# A minibinder at the surface of YiaT

One arginine stood out at the binding site on YiaT, a putative outer membrane protein from Escherichia coli O157:H7. It lay where the second helix, the third helix and the connecting loop of a 63-residue minibinder all met the target.

Target sequence: SELSIGAGAAYNESPYRGYNENTKAIPLISYEGDSFYVRQTTLGFILSQSEKNELSLTASWMPLEFDPADNDDYAMQQLDKRDSTAMAGVAWYHHERWGTVKASAAADVLDNSNGWVGELSVFHKMQIGRLSLTPALGVLYYDENFSDYYYGISESESRRSGLASYSAQDAWVPYVSLTAKYPIGEHVVLMASAGYSELPEEITDSPMIDRNESFTFVTGVSWRF

Starting binder sequence: MSLSDEEIDNLTDEELEELIADLREDAAFAAAAGMAINSPAGPFMPDFGPLARSLRYRLRKRR

Predicted starting complex, target first:
């Protein structure tokens, strides 16, 4: 069972003012090989592996975007688009009795933000009969260029929109999540995951932002080969 | 996963294969939350592919 394919739905409350498309159908695709992996839109190449550590190079699609043409707020419609981008970087995993630690850093390689994002997280799998529950806790780091691209407002944008100009600084975004998995027979797996974050002031002070928190819920079904 | 090195060493080959398979399926959802997309808080899903590879390495050393 190195390959799994399925489908699901993802719900995410965007913090962007005037944005109202919160639910998407998504494919669920994974492959875990000895030197290479695919996890949805992330590709990984394993550089080093030991009994407790794994280091890999990564390439992934980062889907965060803002499209003024799709926004319901008149002022937001006057801003420039913020594009999704490709990120390349490194990821490190460390396994202990109490859980797994992940640390990663990746940079924008399509020259959209010229920024980078870091992550540090810890997670621990609990098994209750056939039910698997995995709490996780972590923090994302957005460097200043990344934050300013997605949440800053330039002077030109300010003049067009009437929104105050804003220079976003680097930001730390803490999060928690809980993931559940339940197998049915040899091949079918049901899954759900909920995630929550309190957004930092460096993001919420942007005139583009009208929520102080982010919530994500994913559910789906997959077939393990 | 909270098993110690000794507890892992005490699993039979079949028990270890089952654990590896279970961990690989958890990996399928790591990226799914990221596709839910207009949030700074990115994907929250844990990723057990690396642990599964570590355990596969131990299994191969037994054989």
């Amino acid at each position: 069972s190195e390959l799994s394919i399925g489908a699901g739905a993802a719900y995410n409350e965007s913090p962007y003012r005037g944005y109202n498309e919160n639910t998407k159908a998504i494919p669920l695709i994974s492959y875990e090989g000895d030197s290479f992996y695919v996890r949805q839109t992330t590709l990984g190449f394993i550089l080093s592996q030991s009994e407790k550590n794994e280091l890999s190079l990564t390439a992934s699609w980062m889907p965060l975007e803002f499209d003024p043409a799709d926004n319901d707020d008149y002022a937001m419609q006057q801003l420039d688009k913020r594009d999704s981008t490709a990120m390349a970087g490194v990821a490190w995993y460390h396994h202990e009795r109490w859980g797994t630690v992940k640390a990663s850093a990746a940079a924008d390689v399509l020259d959209n933000s010229n920024g980078w994002v870091g992550e540090l997280s810890v997670f621990h799998k609990m098994q209750i009969g056939r039910l698997s529950l995995t709490p996780a806790l972590g923090v994302l780091y957005y460097d200043e260029n990344f934050s300013d691209y997605y949440y800053g407002i330039s002077e030109s944008e300010s003049r067009r929109s009437g929104l105050a100009s804003y220079s976003a600084q680097d930001a730390w975004v803490p999060y928690v999540s809980l993931t559940a998995k339940y197998p049915i027979g040899e091949h079918v797996v049901l899954m759900a995951s909920a995630g929550y974050s309190e957004l930092p002031e460096e993001i919420t002070d942007s005139p583009m932002i009208d929520r102080n928190e982010s919530f994500t819920f994913v559910t789906g079904v997959s077939w393990r080969f | 996963m909270s098993l110690s090195d000794e507890e892992i060493d005490n699993l039979t080959d079949e028990e270890l294969e089952e654990l590896i398979a279970d961990l690989r399926e958890d990996a399928a959802f790591a990226a799914a939350a990221g596709m839910a997309i207009n949030s700074p808080a990115g994907p929250f899903m844990p990723d057990f592919g690396p642990l599964a590879r570590s355990l596969r390495y131990r299994l191969r050393k037994r054989r």

All structures were computer-generated, and effects on binding were predicted from them, not measured. Each design introduced replacements into the template, meaning the best binder found up to that point.

## The second helix and the connecting loop

The first design combined A32F and K61H, and the predicted verdict was neutral. Binder Ala32 had only grazed target Ile26, Leu28, Gln40 and Val218, while binder Lys61 had brushed target Glu51. The variant could not be placed reliably, so the fit of the larger ring remained unknown. The starting binder stayed the template.

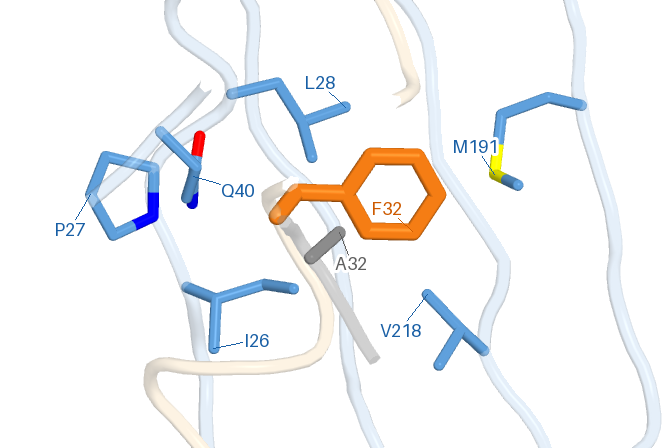
A32F near target Ile26, Leu28, Gln40 and Val218, with the old side chain gray, the new one orange and target residues blue. Dashes in these pictures mark polar contacts in a single prediction; the discussion ignores those that don't recur across predictions.

With S39T, A41K and L51V, modelled engagement was comparable to the template's. In the binder, Ser39 had hydrogen-bonded to target Ser214, Ala41 had skirted target Leu140, and Leu51 had rested against target His95. Threonine preserves a hydroxyl and valine stays hydrophobic, which may explain their tolerance, though the new geometry was uncertain. Nothing was adopted.

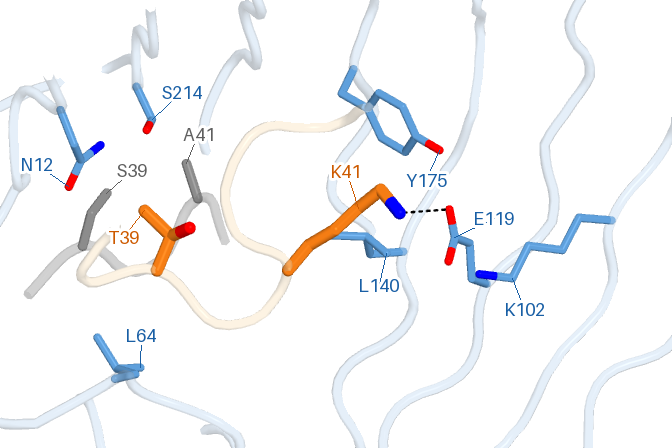
A41K and S39T with target Asn12, Glu119, Leu140 and Ser214, the old binder laid onto the new pose.

The A21L, D26Y and F48V variant was predicted to perform on par with the template, which was retained. Binder Ala21 had no steady partner, but Asp26 had formed salt bridges with target Lys125 and Lys181, and binder Phe48 had leaned on target Phe123, Lys125 and Thr134. Without a dependable pose, the tolerance for losing both a charge and a ring went unexplained.

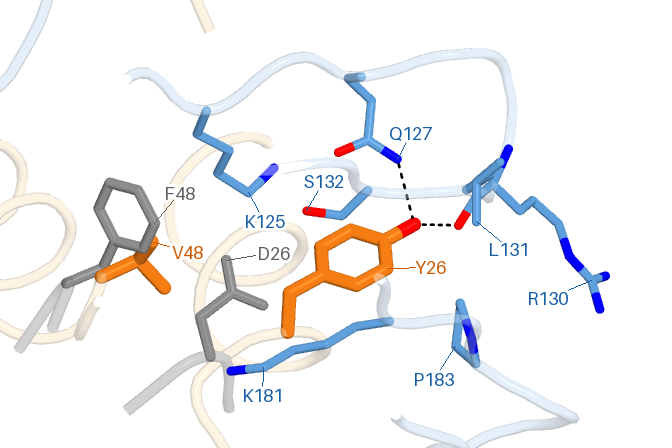
D26Y and F48V with target Lys125, Gln127 and Lys181.

Together, L23F, A28D and A41K were expected to disfavor binding and were set aside. The original binder residues had made only glancing contacts: Leu23 with target Lys125, Ala28 with target Ser4 and Ser30, and Ala41 around target Leu140. No trustworthy pose emerged to show whether added bulk or charge was responsible.

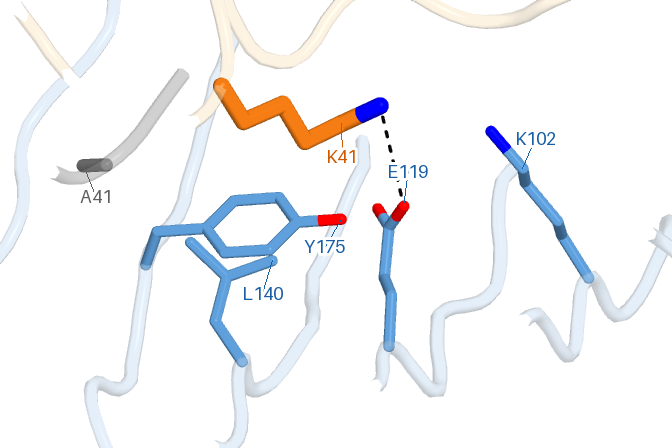
A41K with target Lys102, Glu119, Leu140 and Tyr175, the old binder superimposed on the new pose.

For M35L with S39T, the computed verdict was neutral, and the template stood. Binder Met35 had lain against target Pro27 and Gln40. Leucine kept its nonpolar character, and threonine kept the hydroxyl that had reached target Ser214, although the model could not establish whether those contacts survived.

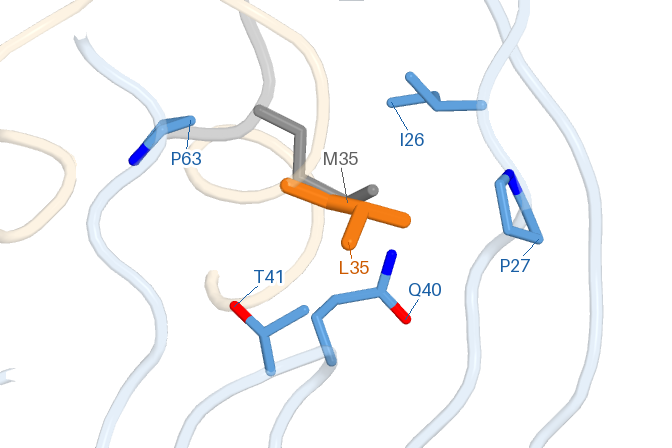
M35L beside target Pro27, Gln40 and Thr41.

## The loop's prolines and asparagine

S4K and P40A reduced predicted engagement relative to the template and were dropped. Binder Ser4 had merely brushed target Arg97, whereas binder Pro40 had nestled among target Pro15, Tyr142, Tyr151, Leu199 and Ile203. Alanine offers less surface and less backbone restraint than proline, a plausible cost, but the pose was unresolved and S4K may have contributed.

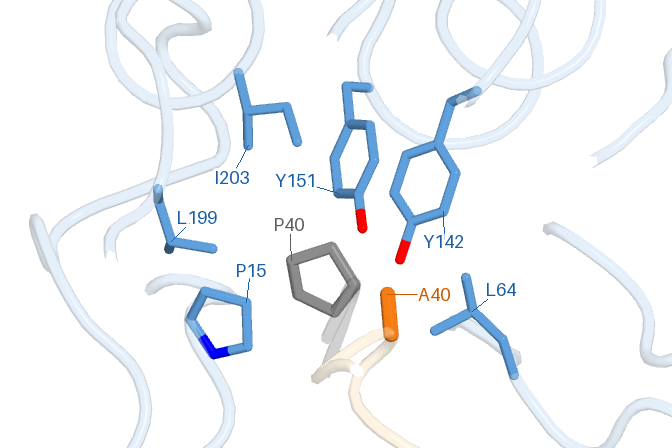
P40A among target Pro15, Tyr142, Tyr151 and Leu199.

The G34K and P46F variant performed worse than the template in the prediction and was not kept. Binder Gly34 had sat close to target Pro63, and binder Pro46 had fitted against target Phe123, Thr134 and Thr179. Either larger side chain might have crowded the site or altered the backbone; no reliable structure settled the matter.

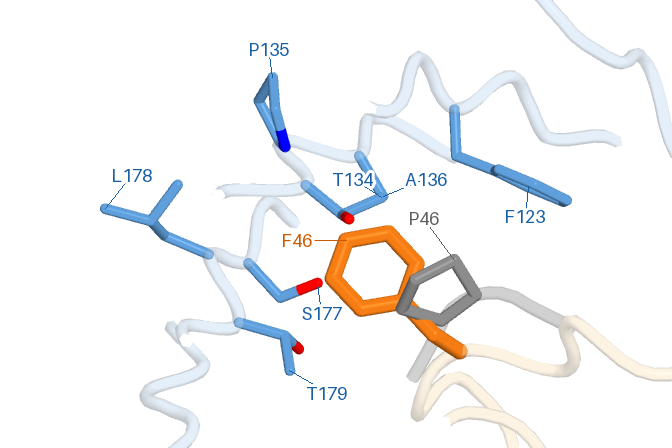
P46F beside target Phe123, Thr134 and Thr179.

I37S and N38G had a neutral influence on computed binding, leaving the template unchanged. Binder Ile37 had been only loosely engaged, but Asn38 had hydrogen-bonded to target Asn12, Ser14, Tyr19 and the Glu65 backbone. Its side chain therefore seemed dispensable in this pairing, though the new arrangement was unclear.

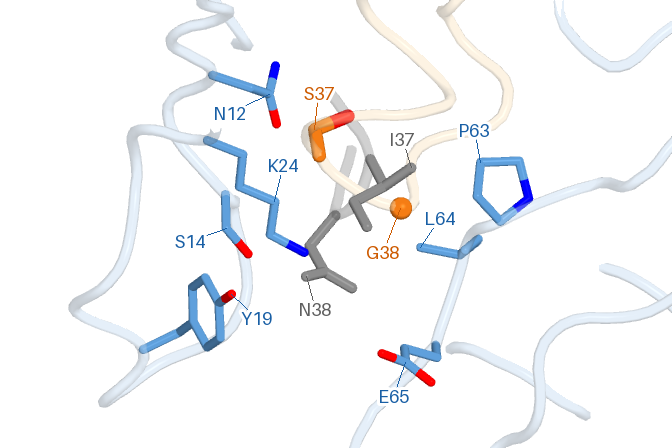
N38G and I37S with target Asn12, Ser14, Tyr19 and Glu65.

Pairing A28F with N38G gave a predicted loss, and the pair was discarded. Since N38G had just been tolerated, suspicion fell on the bulky ring replacing binder Ala28 near target Ser4 and Ser30. That inference was tentative, because the pose was uncertain and I37S might previously have compensated for the glycine.

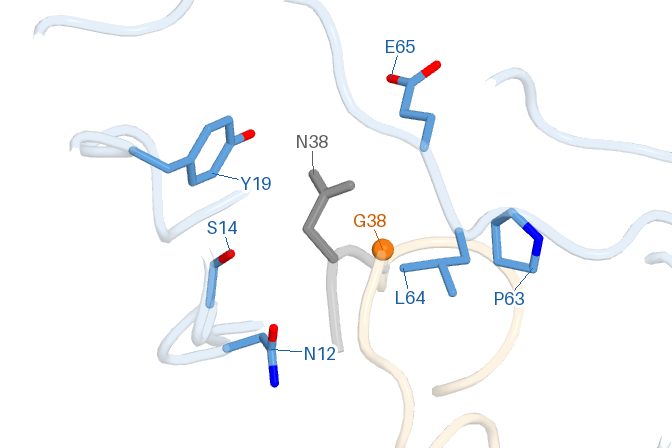
N38G near target Asn12, Ser14, Tyr19 and Glu65.

## The helical faces and the amino terminus

With S2D, A28D and P50A, predicted engagement improved greatly over the template. Binder Pro50 had pressed against target Arg39, Glu54 and Tyr93; the alanine kept the Tyr93 contact and added a backbone hydrogen bond to target His95. Binder Asp2 made a backbone hydrogen bond to target Arg97, which serine had only grazed. Binder Asp28 lay loosely by target Arg39, Gln40 and Lys181.

Acids may have suited these basic surroundings, and removing proline may have relaxed the third helix. However, the whole pose moved, bringing binder Leu23 onto target Lys125 and breaking that lysine's salt bridge with binder Asp26, so no single replacement earned the credit. This design became the template.

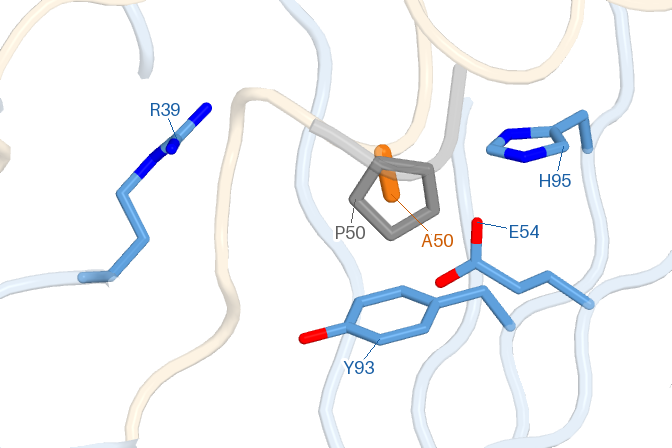
P50A with target Arg39, Glu54, Tyr93 and His95.

The M35A and A50S variant was predicted to perform worse than this new template and was rejected. Binder Ser50 still met target Tyr93 and hydrogen-bonded to target Glu54 and His95, but shortening binder Met35 left little contact with target Thr41. In the shifted pose, the polar bonds may not have repaid the lost packing.

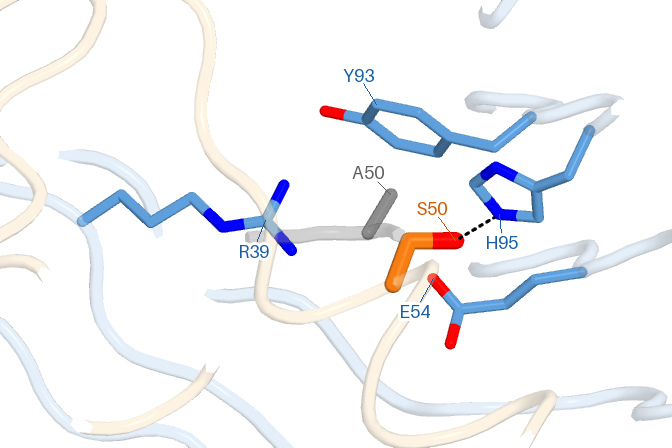
A50S beside target Glu54, Tyr93 and His95.

N38G with Y57R strongly disfavored modelled binding, so the template stayed. Binder Asn38 had engaged target Tyr19, Leu64 and Glu65, while binder Tyr57 had covered target Gln49, Ser50 and Glu51. No convincing pose was found. Losing the aromatic surface may have hurt, or the asparagine may have mattered more in this template.

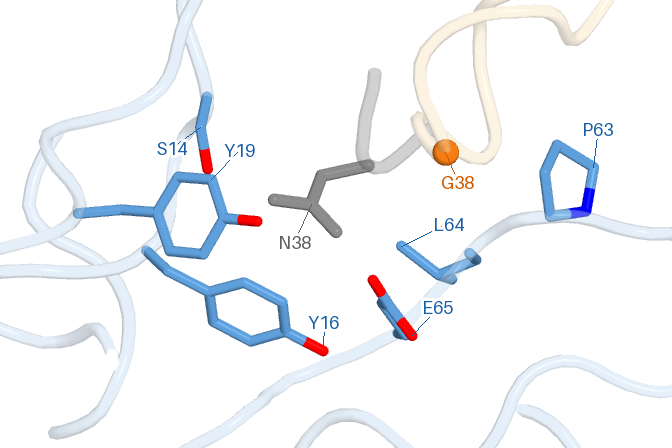
N38G with target Tyr19, Leu64 and Glu65.

For L3E and F48L, the computed verdict was a large loss, and neither was retained. Binder Glu3 turned a glancing contact with target Arg97 into a salt bridge. Binder Phe48 had contacted target Phe123, Thr134, Ala136 and Thr179; leucine kept Phe123 but otherwise met target Lys125 and Lys181. The binder also moved, separating its Asp5 from target Lys52. The added charge pair apparently could not offset these changes.

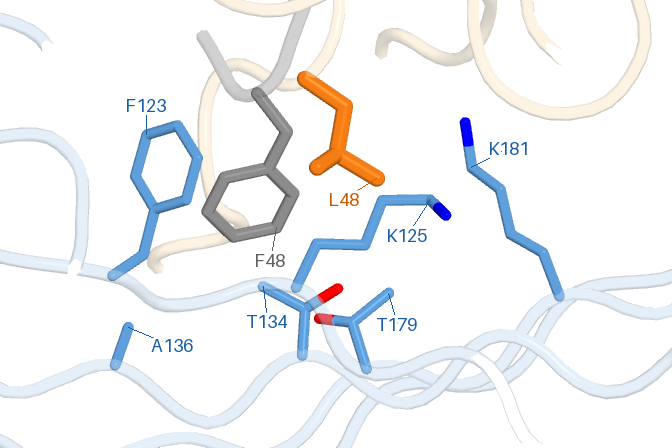
F48L among target Phe123, Lys125, Thr134 and Thr179.

A27K, F29Q and P43I sharply reduced expected engagement and went no further. In the binder, Phe29 had occupied a largely nonpolar patch including target Leu28, Met191 and Val218, Ala27 had made backbone hydrogen bonds to target Ser30 and Lys181, and Pro43 had touched target Met62. A polar glutamine on that patch, or one lysine beside another, could have been costly, but the new pose was undetermined.

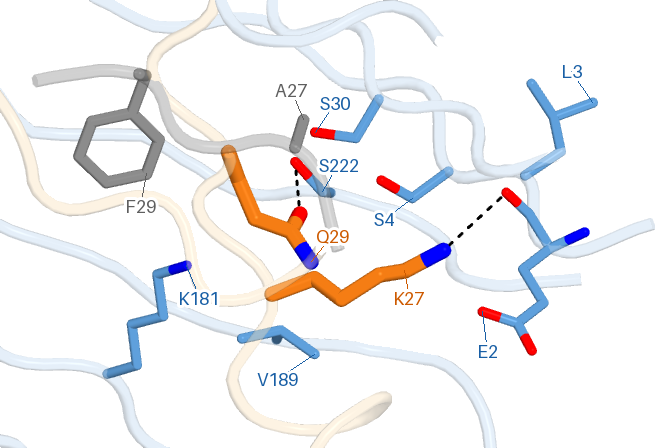
F29Q and A27K with target Glu2, Ser30, Lys181 and Val189, the old binder overlaid on the new pose.

The I37S, N38D and F48N variant fared worse than the template in the model and was left behind. As the pose shifted, binder Ser37 traded isoleucine's broad packing around target Tyr11 and Asn12 for hydrogen bonds to target Lys24 and Glu65. Binder Asp38 hydrogen-bonded to target Ser14 instead of Tyr19. Binder Asn48 bonded to target Thr134 but lost target Phe123, again suggesting that polar contacts substituted poorly for packing.

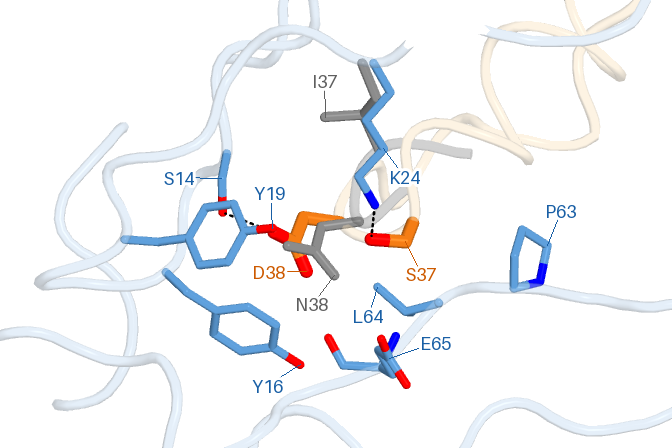
N38D and I37S with target Ser14, Tyr19, Lys24 and Glu65.

D2E, E25A and F29A were predicted to disfavor binding and were not carried forward. In an altered pose, binder Glu2 touched target Arg97 without the earlier hydrogen bond, and binder Ala25 lacked glutamate's salt bridges to target Lys125 and Lys181. Binder Ala29 no longer reached the patch around target Met191. Any of these losses could have mattered.

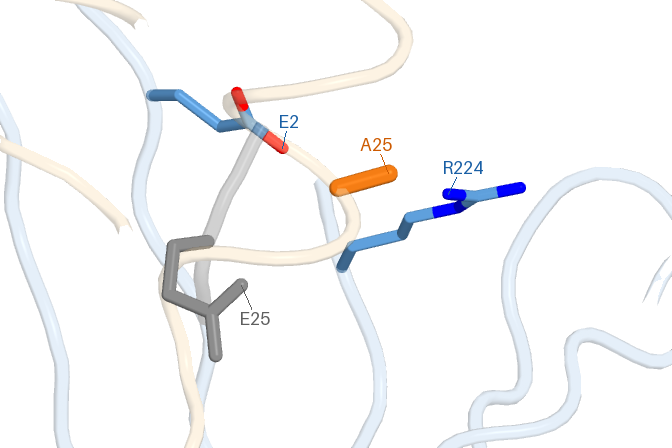
E25A with target Glu2 and Arg224, the old binder laid onto the new pose.

## The loop and its neighboring helix

G34Q with S39T produced a large predicted gain and became the template. Binder Ser39 had been only loosely engaged in the previous template; Thr39 rested on target Asn12 and hydrogen-bonded to target Ser214. Binder Gln34 brushed target Pro63, whereas glycine had brushed target Thr216. The pose also shifted, pairing binder Asp22 with target Lys125. S39T had appeared in neutral designs earlier, so the gain probably depended on Gln34 or on the changed background.

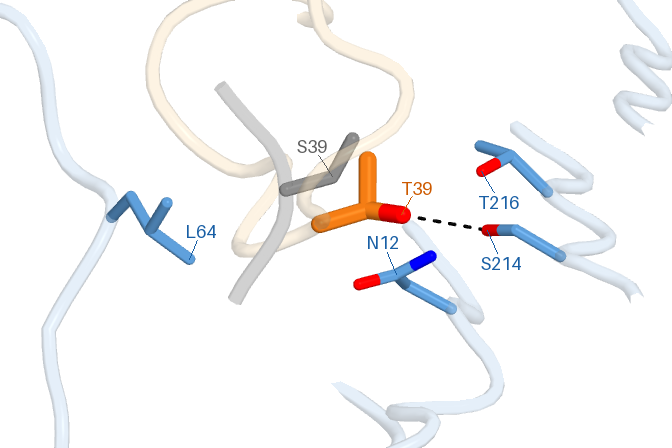
S39T near target Asn12, Leu64, Ser214 and Thr216.

With R24E and A41K, computed engagement improved on the template, and both were kept. Binder Arg24 had paired with target Glu2 and Glu32; glutamate paired with target Arg39 instead. At binder position 41, where alanine had scarcely made contact, lysine stretched along target Leu140 and Tyr175 to form a salt bridge with target Glu119.

Each new charge also had a like-charged target neighbor, Glu32 and Lys102 respectively, apparently at a bearable cost. Earlier designs containing A41K had been neutral or worse in the predictions, so its value seemed to depend on context.

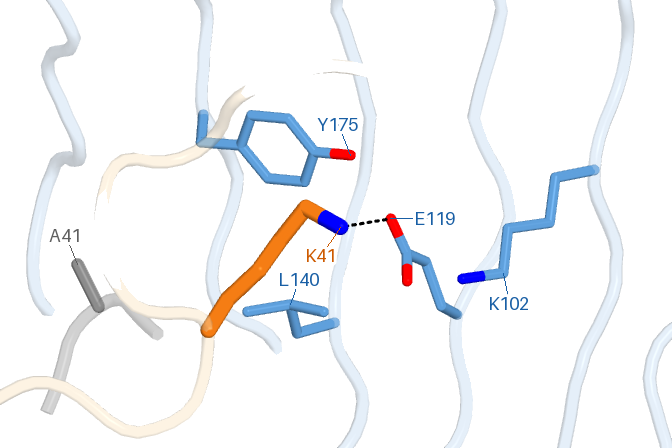
A41K with target Lys102, Glu119, Leu140 and Tyr175, the old binder superimposed on the new pose.

## The whole interface

That design was the best overall, carrying S2D, R24E, A28D, G34Q, S39T, A41K and P50A. It was predicted to bind far better than the starting binder, with a confidently modelled interface.

Final binder sequence: MDLSDEEIDNLTDEELEELIADLEEDADFAAAAQMAINTPKGPFMPDFGALARSLRYRLRKRR

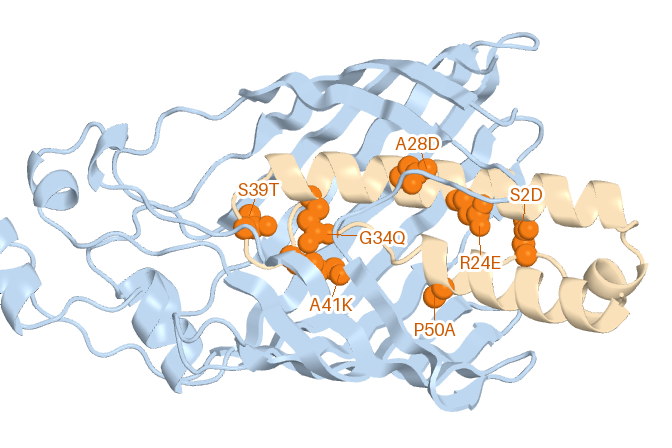
The final complex, with the target pale blue, the binder pale orange and side chains that differ from the start as orange spheres.

The predictions favored an acidic second helix. Binder Asp22, Glu25 and Asp26 faced the target's basic cluster of Lys125, Lys181 and Arg224, while binder Glu24 and Asp28 paired with target Arg39. In the loop, binder Lys41 and Asp47 complemented target Glu119 and Lys102. Glutamine at binder position 34 and threonine at 39 were favored as a pair, although only the glutamine kept a clear target contact in the final model.

The favored binder also supplied nonpolar packing: Phe29 against target Leu28 and Met191, Met35 against target Thr41, Pro40 against target Tyr142, Pro46 against target Phe123, Phe48 against target Thr134 and Thr179, and a small Ala50 against target Tyr93. Binder Phe44 lay on target Tyr175 but was never varied.

The predictions argued against designs that shrank binder Phe29 or made it polar, cut Met35 to alanine, replaced Pro40, Pro46 or Tyr57, or put a ring at position 28. Once the pose had shifted, they also disfavored designs lacking Asn38 or Phe48. Because replacements always came in groups, these preferences remained inferences, but together they favored matching the target's charges while preserving the nonpolar contacts between them.